Mutating a nanobody against a Cupriavidus PAAR domain-containing protein

The target is a PAAR domain-containing protein from Cupriavidus, possibly one domain of a longer chain.

Target sequence: MKSPIRLGDALEYGGQVTSASPTMKFMSRPLARKGDSALCARHGSTTIAEGNGAFPDQDGRPVAMHHHRCACGCRLISSLQNVHIA

Starting nanobody (VHH): QVQLVESGGGLVQAGGSLRLSCAASRSGPIFYYMGWYRQAPGKQRELVADILLNILTGYADSVKGRFTIARDNAKNTAYLQMNSLKPEDTAVYYCNAERNGDIDDGLWGQGTQVTVSS

Predicted structure:
Amino acid sequence: MKSPIRLGDALEYGGQVTSASPTMKFMSRPLARKGDSALCARHGSTTIAEGNGAFPDQDGRPVAMHHHRCACGCRLISSLQNVHIA
Amino acid sequence: QVQLVESGGGLVQAGGSLRLSCAASRSGPIFYYMGWYRQAPGKQRELVADILLNILTGYADSVKGRFTIARDNAKNTAYLQMNSLKPEDTAVYYCNAERNGDIDDGLWGQGTQVTVSS
């Protein structure tokens, strides 16, 4: 399983995730989901377009994973890539 | 009212092992999130390990390779296996769980003392 995206995680050409789950956290930061907002350095305001349907948050929205895309086409980069996740 | 009950703490020599348990006081829905935190005298509470949906586990750098978090959904219980214990692991260990994302999220246990002697 790829690493989840959390609030503040980067987009591949710069920018960051700007909204996330109000209640669901991992390693002390809120998890981002399909439909959450992001600011892309290349394309401006955008939303997360993909999520893992097998991994919903408590509202049923799929959690976004490393390399999932925003509506602008840019990929998300998890800050947890250097943390070993079994 | 649901409460979390920690157990498994105690006094152990350096290099030893302990297994902490955190169980809900009553039956109920499975917790999406369960985490272990610790607070040593004079320090801030810190995250030790957490587990989300039995599939994502995370560890503080100070415990990677020595501690393992697991859960048993049938018992709604989380476990923290602590191996190769060091004196700096001495702390009160707290369990945290979240049952839902609204008004009632964020349950904490009373804590269990772990003391590692040199």

The site is made of loops, chiefly target residues Pro22 to Ser28, Phe55 to Gln58 and Val83 to Ala86. It mixes greasy side chains (Met24, Phe26, Met27, Phe55) with polar ones (Lys25, Gln58). Numbering is sequential along each chain and follows no antibody scheme. Every complex here is a model, and every outcome is computed from those models, not measured. Each round is compared with the reference, the best design so far.

Round 1. Y33W + D50M changes CDR1 and CDR2 together. Binder Tyr33 rests against target Lys25, while binder Asp50 lies against target Phe26 and Met27 and hydrogen-bonds to the Met27 backbone. The variant is predicted to bind worse and is dropped. It has no reliable docked position. Methionine cannot reproduce that hydrogen bond and tryptophan needs more room, so either could be responsible.

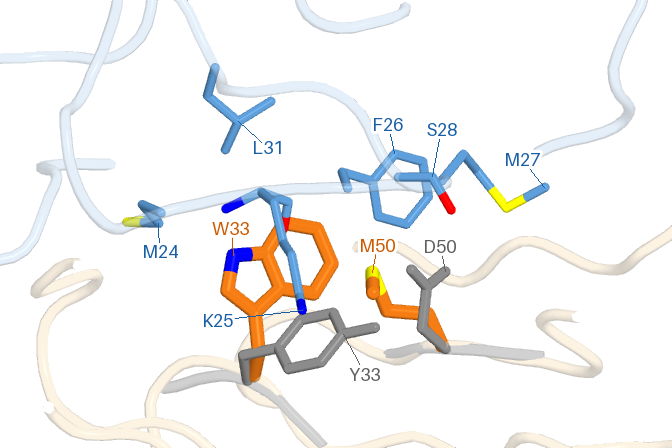
Y33W + D50M laid onto the reference pose near target Lys25, Phe26 and Met27, with old side chains gray, new ones orange and target residues blue. These views use one predicted model apiece and draw its polar contacts as dashes; only those that persist from model to model count as bonds in the text.

Round 2. Y33F removes only the hydroxyl from the binder ring beside target Lys25. This is predicted to be damaging and is discarded. The model no longer places the nanobody convincingly. Tyrosine's polar tip may matter, although its starting contacts do not show why.

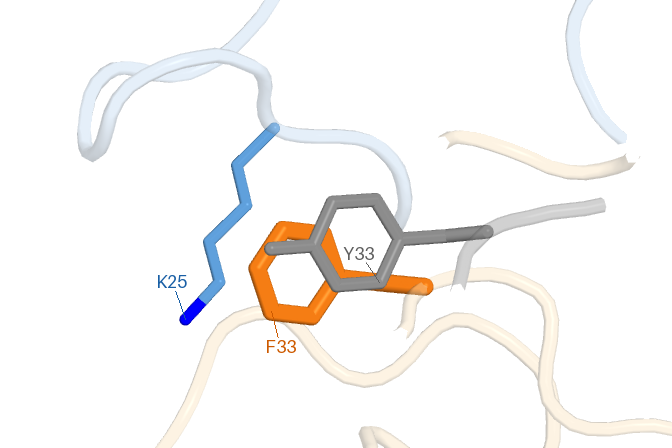
Y33F beside target Lys25.

Round 3. L56V + G101K alters binder Leu56, which nestles among target Pro4, Phe26, Phe55 and Ile85, and binder Gly101, whose backbone hydrogen-bonds to target Gln58. Binding is predicted to be worse, so the reference stands. The docking becomes uncertain. Valine may underfill the hydrophobic patch, or lysine may disturb a CDR3 conformation that needs glycine.

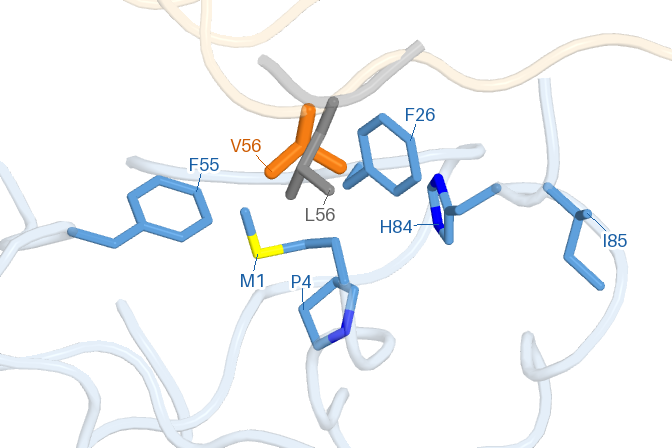
L56V among target Pro4, Phe26, Phe55 and Ile85.

Round 4. Y32P replaces a CDR1 ring that leans on target Met24 and Gln58. The mutation is predicted to be tolerated, with no gain, and is not kept. Proline only grazes Gln58, but binder Leu52 picks up target Phe26, perhaps offsetting the loss.

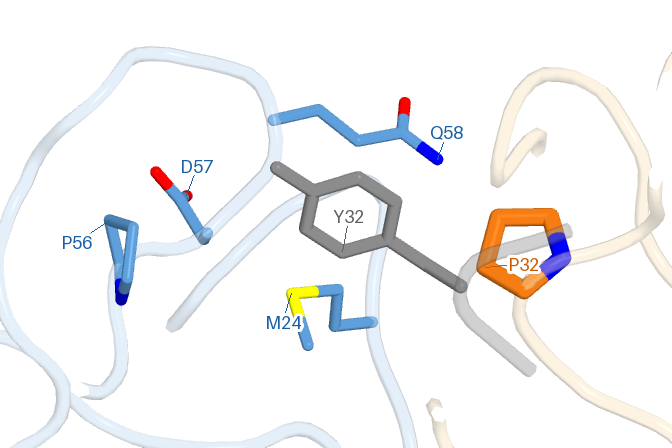
Y32P near target Met24 and Gln58.

Round 5. T57E changes a CDR2 threonine that just brushes target Phe26 and His84. It is predicted to be neutral, leaving the reference unchanged. The glutamate pairs backbone to backbone with target His84 and meets Ala86, while binder Tyr32 loses target Met24. These changes may cancel.

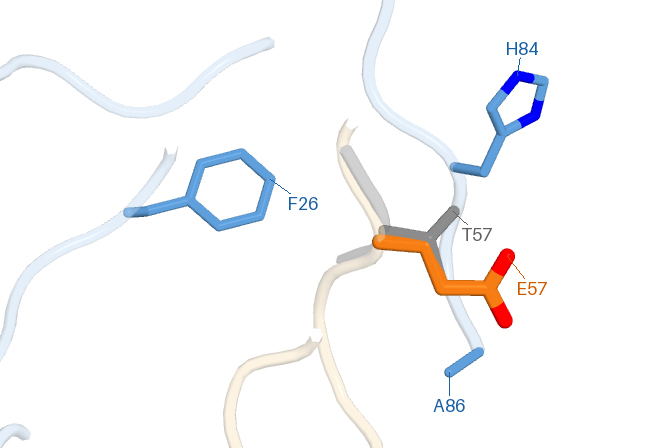
T57E near target Phe26, His84 and Ala86.

Round 6. L52E puts an acid in place of the CDR2 leucine that sits against target Met24 and Phe55. The variant is predicted to bind far worse and is set aside. No dependable complex emerges, probably because burying a charge among these nonpolar side chains is costly.

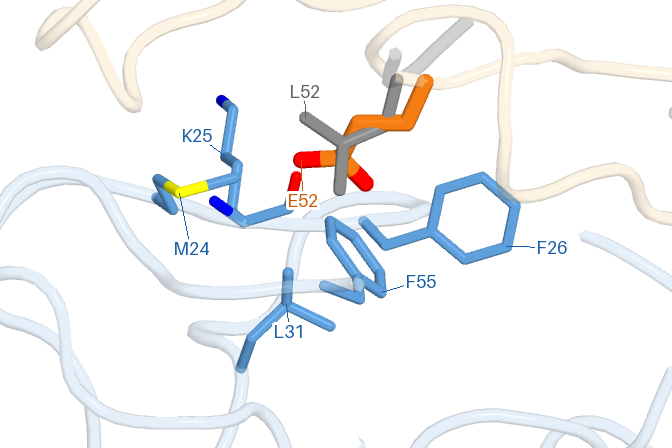
L52E amid target Met24, Phe26 and Phe55.

Round 7. I30S + L53R changes two binder residues, in CDR1 and CDR2, that have no lasting contact with the target. The pair is predicted to be advantageous and becomes the reference. Binder Ser30 remains off the interface, but Arg53 lies along target Phe55 and hydrogen-bonds to the Pro56 backbone. Binder Leu52 also gains target Phe26. Arginine's long stem and donor tip suit a ring next to a carbonyl, though neither mutation is tested alone.

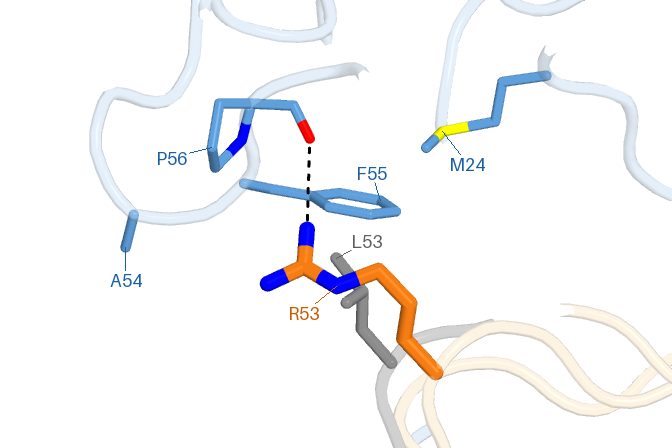
L53R beside target Phe55 and Pro56.

Round 8. L52I + G58P alters binder Leu52, now touching target Met24, Phe26 and Phe55, and binder Gly58, which skims target Phe26 and Met27. The combination is predicted to be severely damaging and is dropped. Its placement on the target is unresolved. Isoleucine's earlier branch could fit poorly, or proline could distort the end of CDR2.

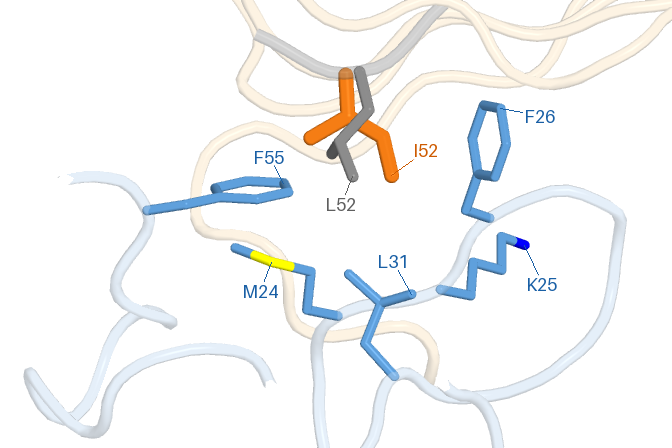
L52I laid onto the reference pose near target Met24, Phe26 and Phe55.

Round 9. L52Y + T57V replaces the same leucine along with binder Thr57, which in this reference hydrogen-bonds to the target His84 backbone through both main chain and side chain. The design is predicted to bind much worse and is not retained. Again there is no trustworthy arrangement. Tyrosine may crowd the hydrophobic patch and valine lacks the hydroxyl, but the two effects cannot be separated.

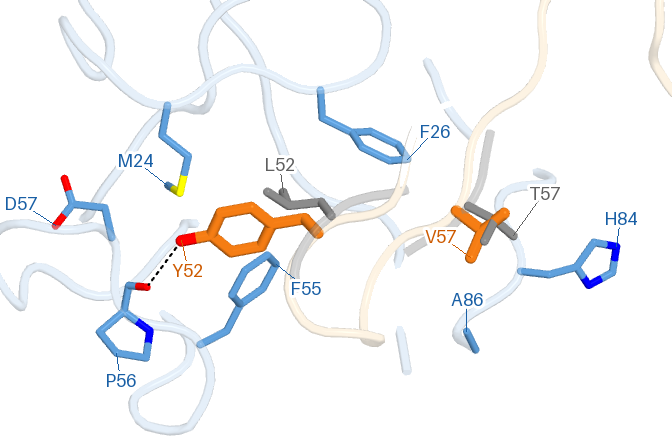
L52Y + T57V near target Met24, Phe26, Phe55 and His84.

Round 10. L52Q puts a neutral amide where binder Leu52 meets target Met24, Phe26 and Phe55. It is predicted to be tolerated but no better, so leucine stays. Glutamine keeps Met24 and Phe55 and hydrogen-bonds to the target Lys25 backbone. Binder Arg53 gains target Met24, while binder Tyr32 loses both Met24 and its bond to the target Thr23 backbone. Since glutamine and glutamate are similar in shape, charge is the likely problem in round 6.

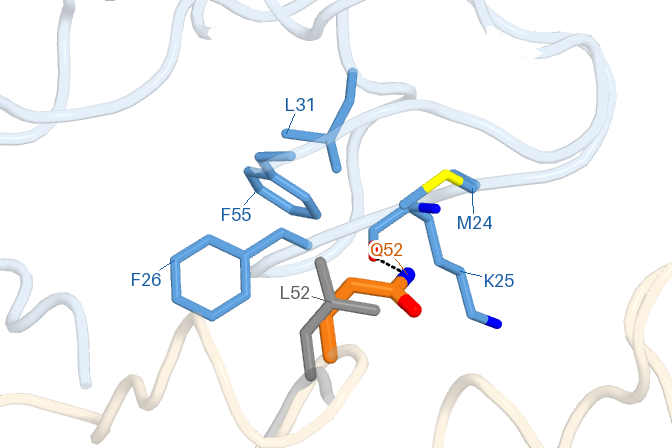
L52Q among target Met24, Lys25, Phe26 and Phe55.

Round 11. N100Y enlarges a CDR3 residue that hardly reaches target Gln58. Predicted binding is about the same, and the reference holds. The new ring does settle against Gln58, but covering a polar side chain at the rim probably earns little.

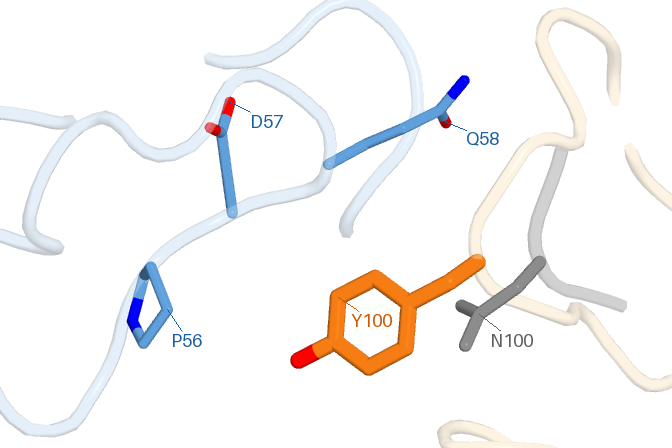
N100Y near target Pro56, Asp57 and Gln58.

Round 12. R99P replaces another CDR3 residue with only a glancing contact to target Gln58. The change is predicted to be neutral and is left behind. Proline is equally peripheral. Binder Ile103 gains target Pro22 and binder Tyr32 loses its bond to the target Thr23 backbone, apparently an even trade.

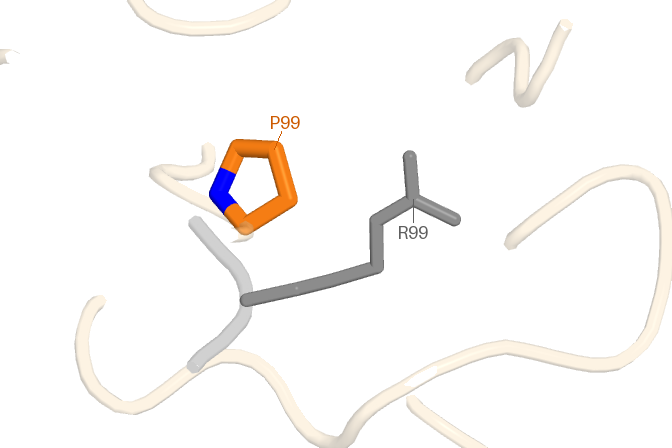
R99P, with no target residue close enough to be drawn.

Round 13. E98R reverses the charge of binder Glu98, which forms a salt bridge with target Lys25. The reversal is predicted to be tolerated, without improvement, and is not adopted. Arginine now sits close to the like-charged lysine, and binder Tyr33 loses its contact there. These contacts do not explain the tolerance, but it suggests the salt bridge contributes little.

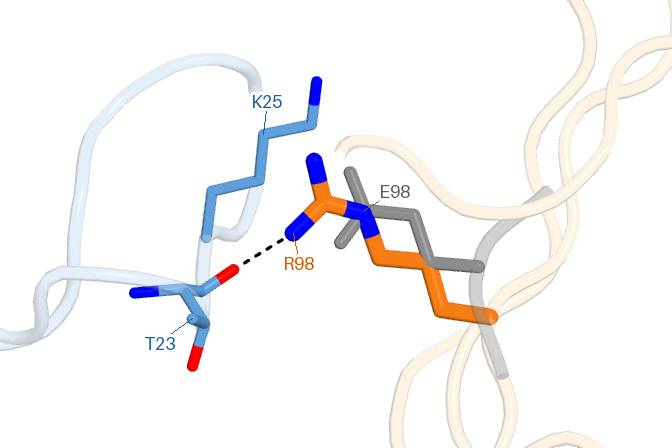
E98R near target Thr23 and Lys25.

Round 14. Y32L + D50S alters binder Tyr32, which touches target Met24 and Gln58 and hydrogen-bonds to Gln58 and the Thr23 backbone, and binder Asp50, which bonds to the target Met27 backbone. The pair is predicted to be very damaging and is discarded. The model cannot settle on a binding mode. Proline was tolerated at position 32 in an earlier background, which casts suspicion on losing Asp50 without proving it.

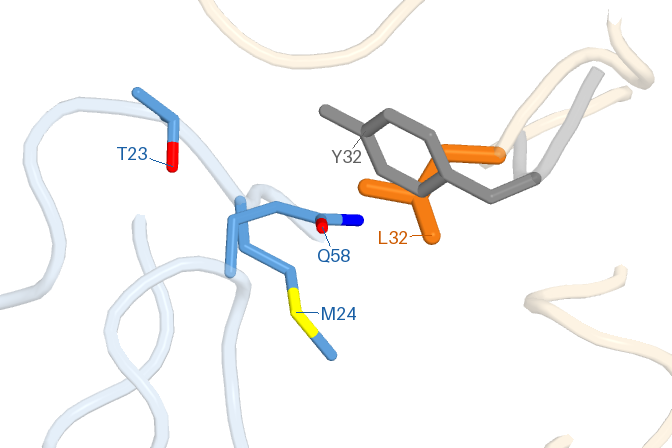
Y32L near target Thr23, Met24 and Gln58.

Round 15. T57F puts a ring in place of the binder threonine bonded to the target His84 backbone. This design is predicted to bind better and takes over as the reference. Phenylalanine gives up the side-chain bond, keeps the main-chain pairing and rests on target Ala86. Glutamate made the same contacts without benefit in round 5, so nonpolar cover may be what counts.

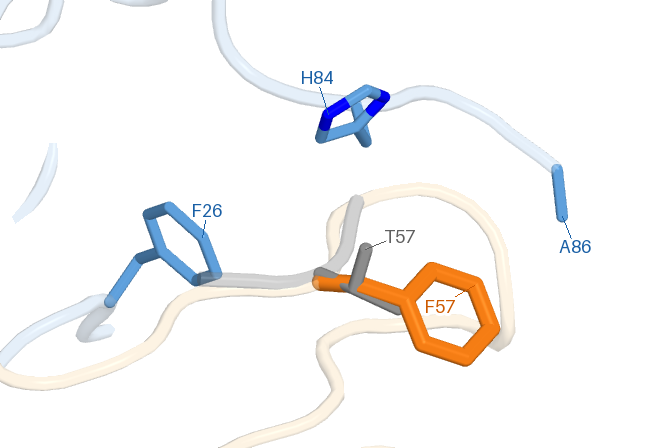
T57F near target Phe26, His84 and Ala86.

Round 16. F57I + D102H exchanges that ring, seated by target His84 and Ala86, and a CDR3 aspartate that scarcely touches target Thr23. The result is predicted to be neutral, so Phe57 and Asp102 remain. Isoleucine preserves the backbone pairing and contacts both His84 and Ala86. The backbones of binder Gly101 and His102 bond to target Gln58, and binder Arg53 gains target Met24. Position 57 may not need an aromatic, although the histidine could mask a cost.

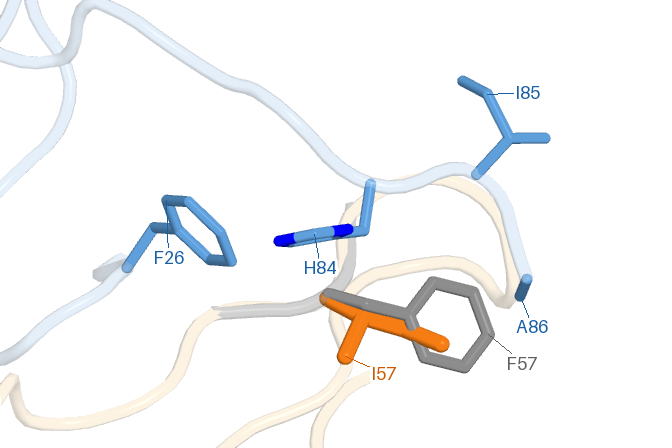
F57I near target His84, Ile85 and Ala86.

Round 17. E98I removes the binder's salt bridge to target Lys25. It is predicted to be advantageous and is carried forward. Isoleucine lies against the lysine, which gains a hydrogen bond from binder Tyr37 in the framework. Binder Tyr32 shifts its bond from the backbone to the side chain of target Thr23, binder Gly101 bonds to target Gln58, and binder Ile55 loses target Phe55. The lysine's hydrocarbon stem seems to prefer a nonpolar neighbor to either charge, provided its tip has polar partners.

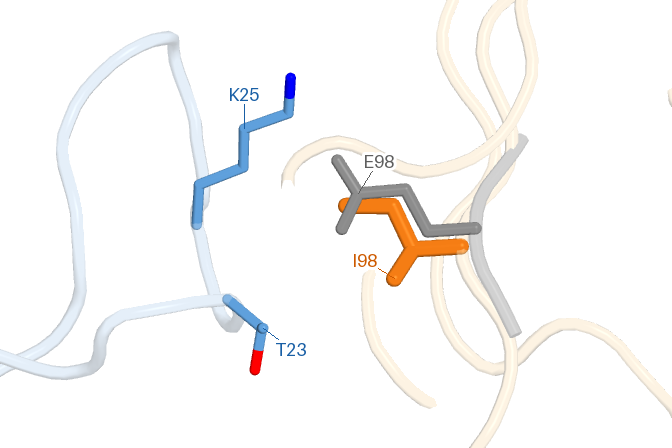
E98I near target Thr23 and Lys25.

The best design carries I30S + L53R + T57F + E98I. It is predicted to bind far better than the start, with moderate confidence in the modeled interface.

Final sequence: QVQLVESGGGLVQAGGSLRLSCAASRSGPSFYYMGWYRQAPGKQRELVADILRNILFGYADSVKGRFTIARDNAKNTAYLQMNSLKPEDTAVYYCNAIRNGDIDDGLWGQGTQVTVSS

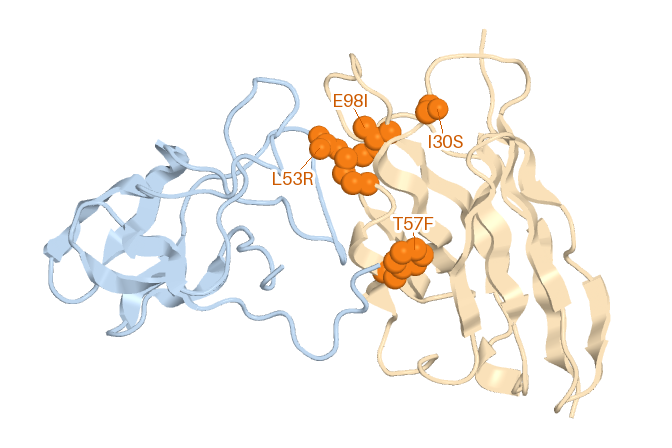
The final complex, with the target pale blue, the binder pale orange and the side chains of I30S + L53R + T57F + E98I as orange spheres.

The predictions favor an interface centered on CDR2. Binder Leu52 and Leu56 cover the target's hydrophobic patch around Phe26 and Phe55, and position 52 accepts neutral glutamine but not glutamate. Binder Arg53 appears to suit target Phe55 and the Pro56 backbone, while position 57 does best with a sizable nonpolar side chain over target Ala86, its main chain paired with His84. Target Lys25 is best served by binder Tyr33 and Ile98 alongside it, with hydrogen bonds from binder Tyr37 and Asn96. Binder positions 32, 99 and 100 look permissive.

The models argue against burying an acid at binder position 52 or removing the Tyr33 hydroxyl. Replacing Asp50, shortening Leu56, changing Gly58 or Gly101, and putting isoleucine or tyrosine at 52 also look risky, though each is tested only alongside another mutation.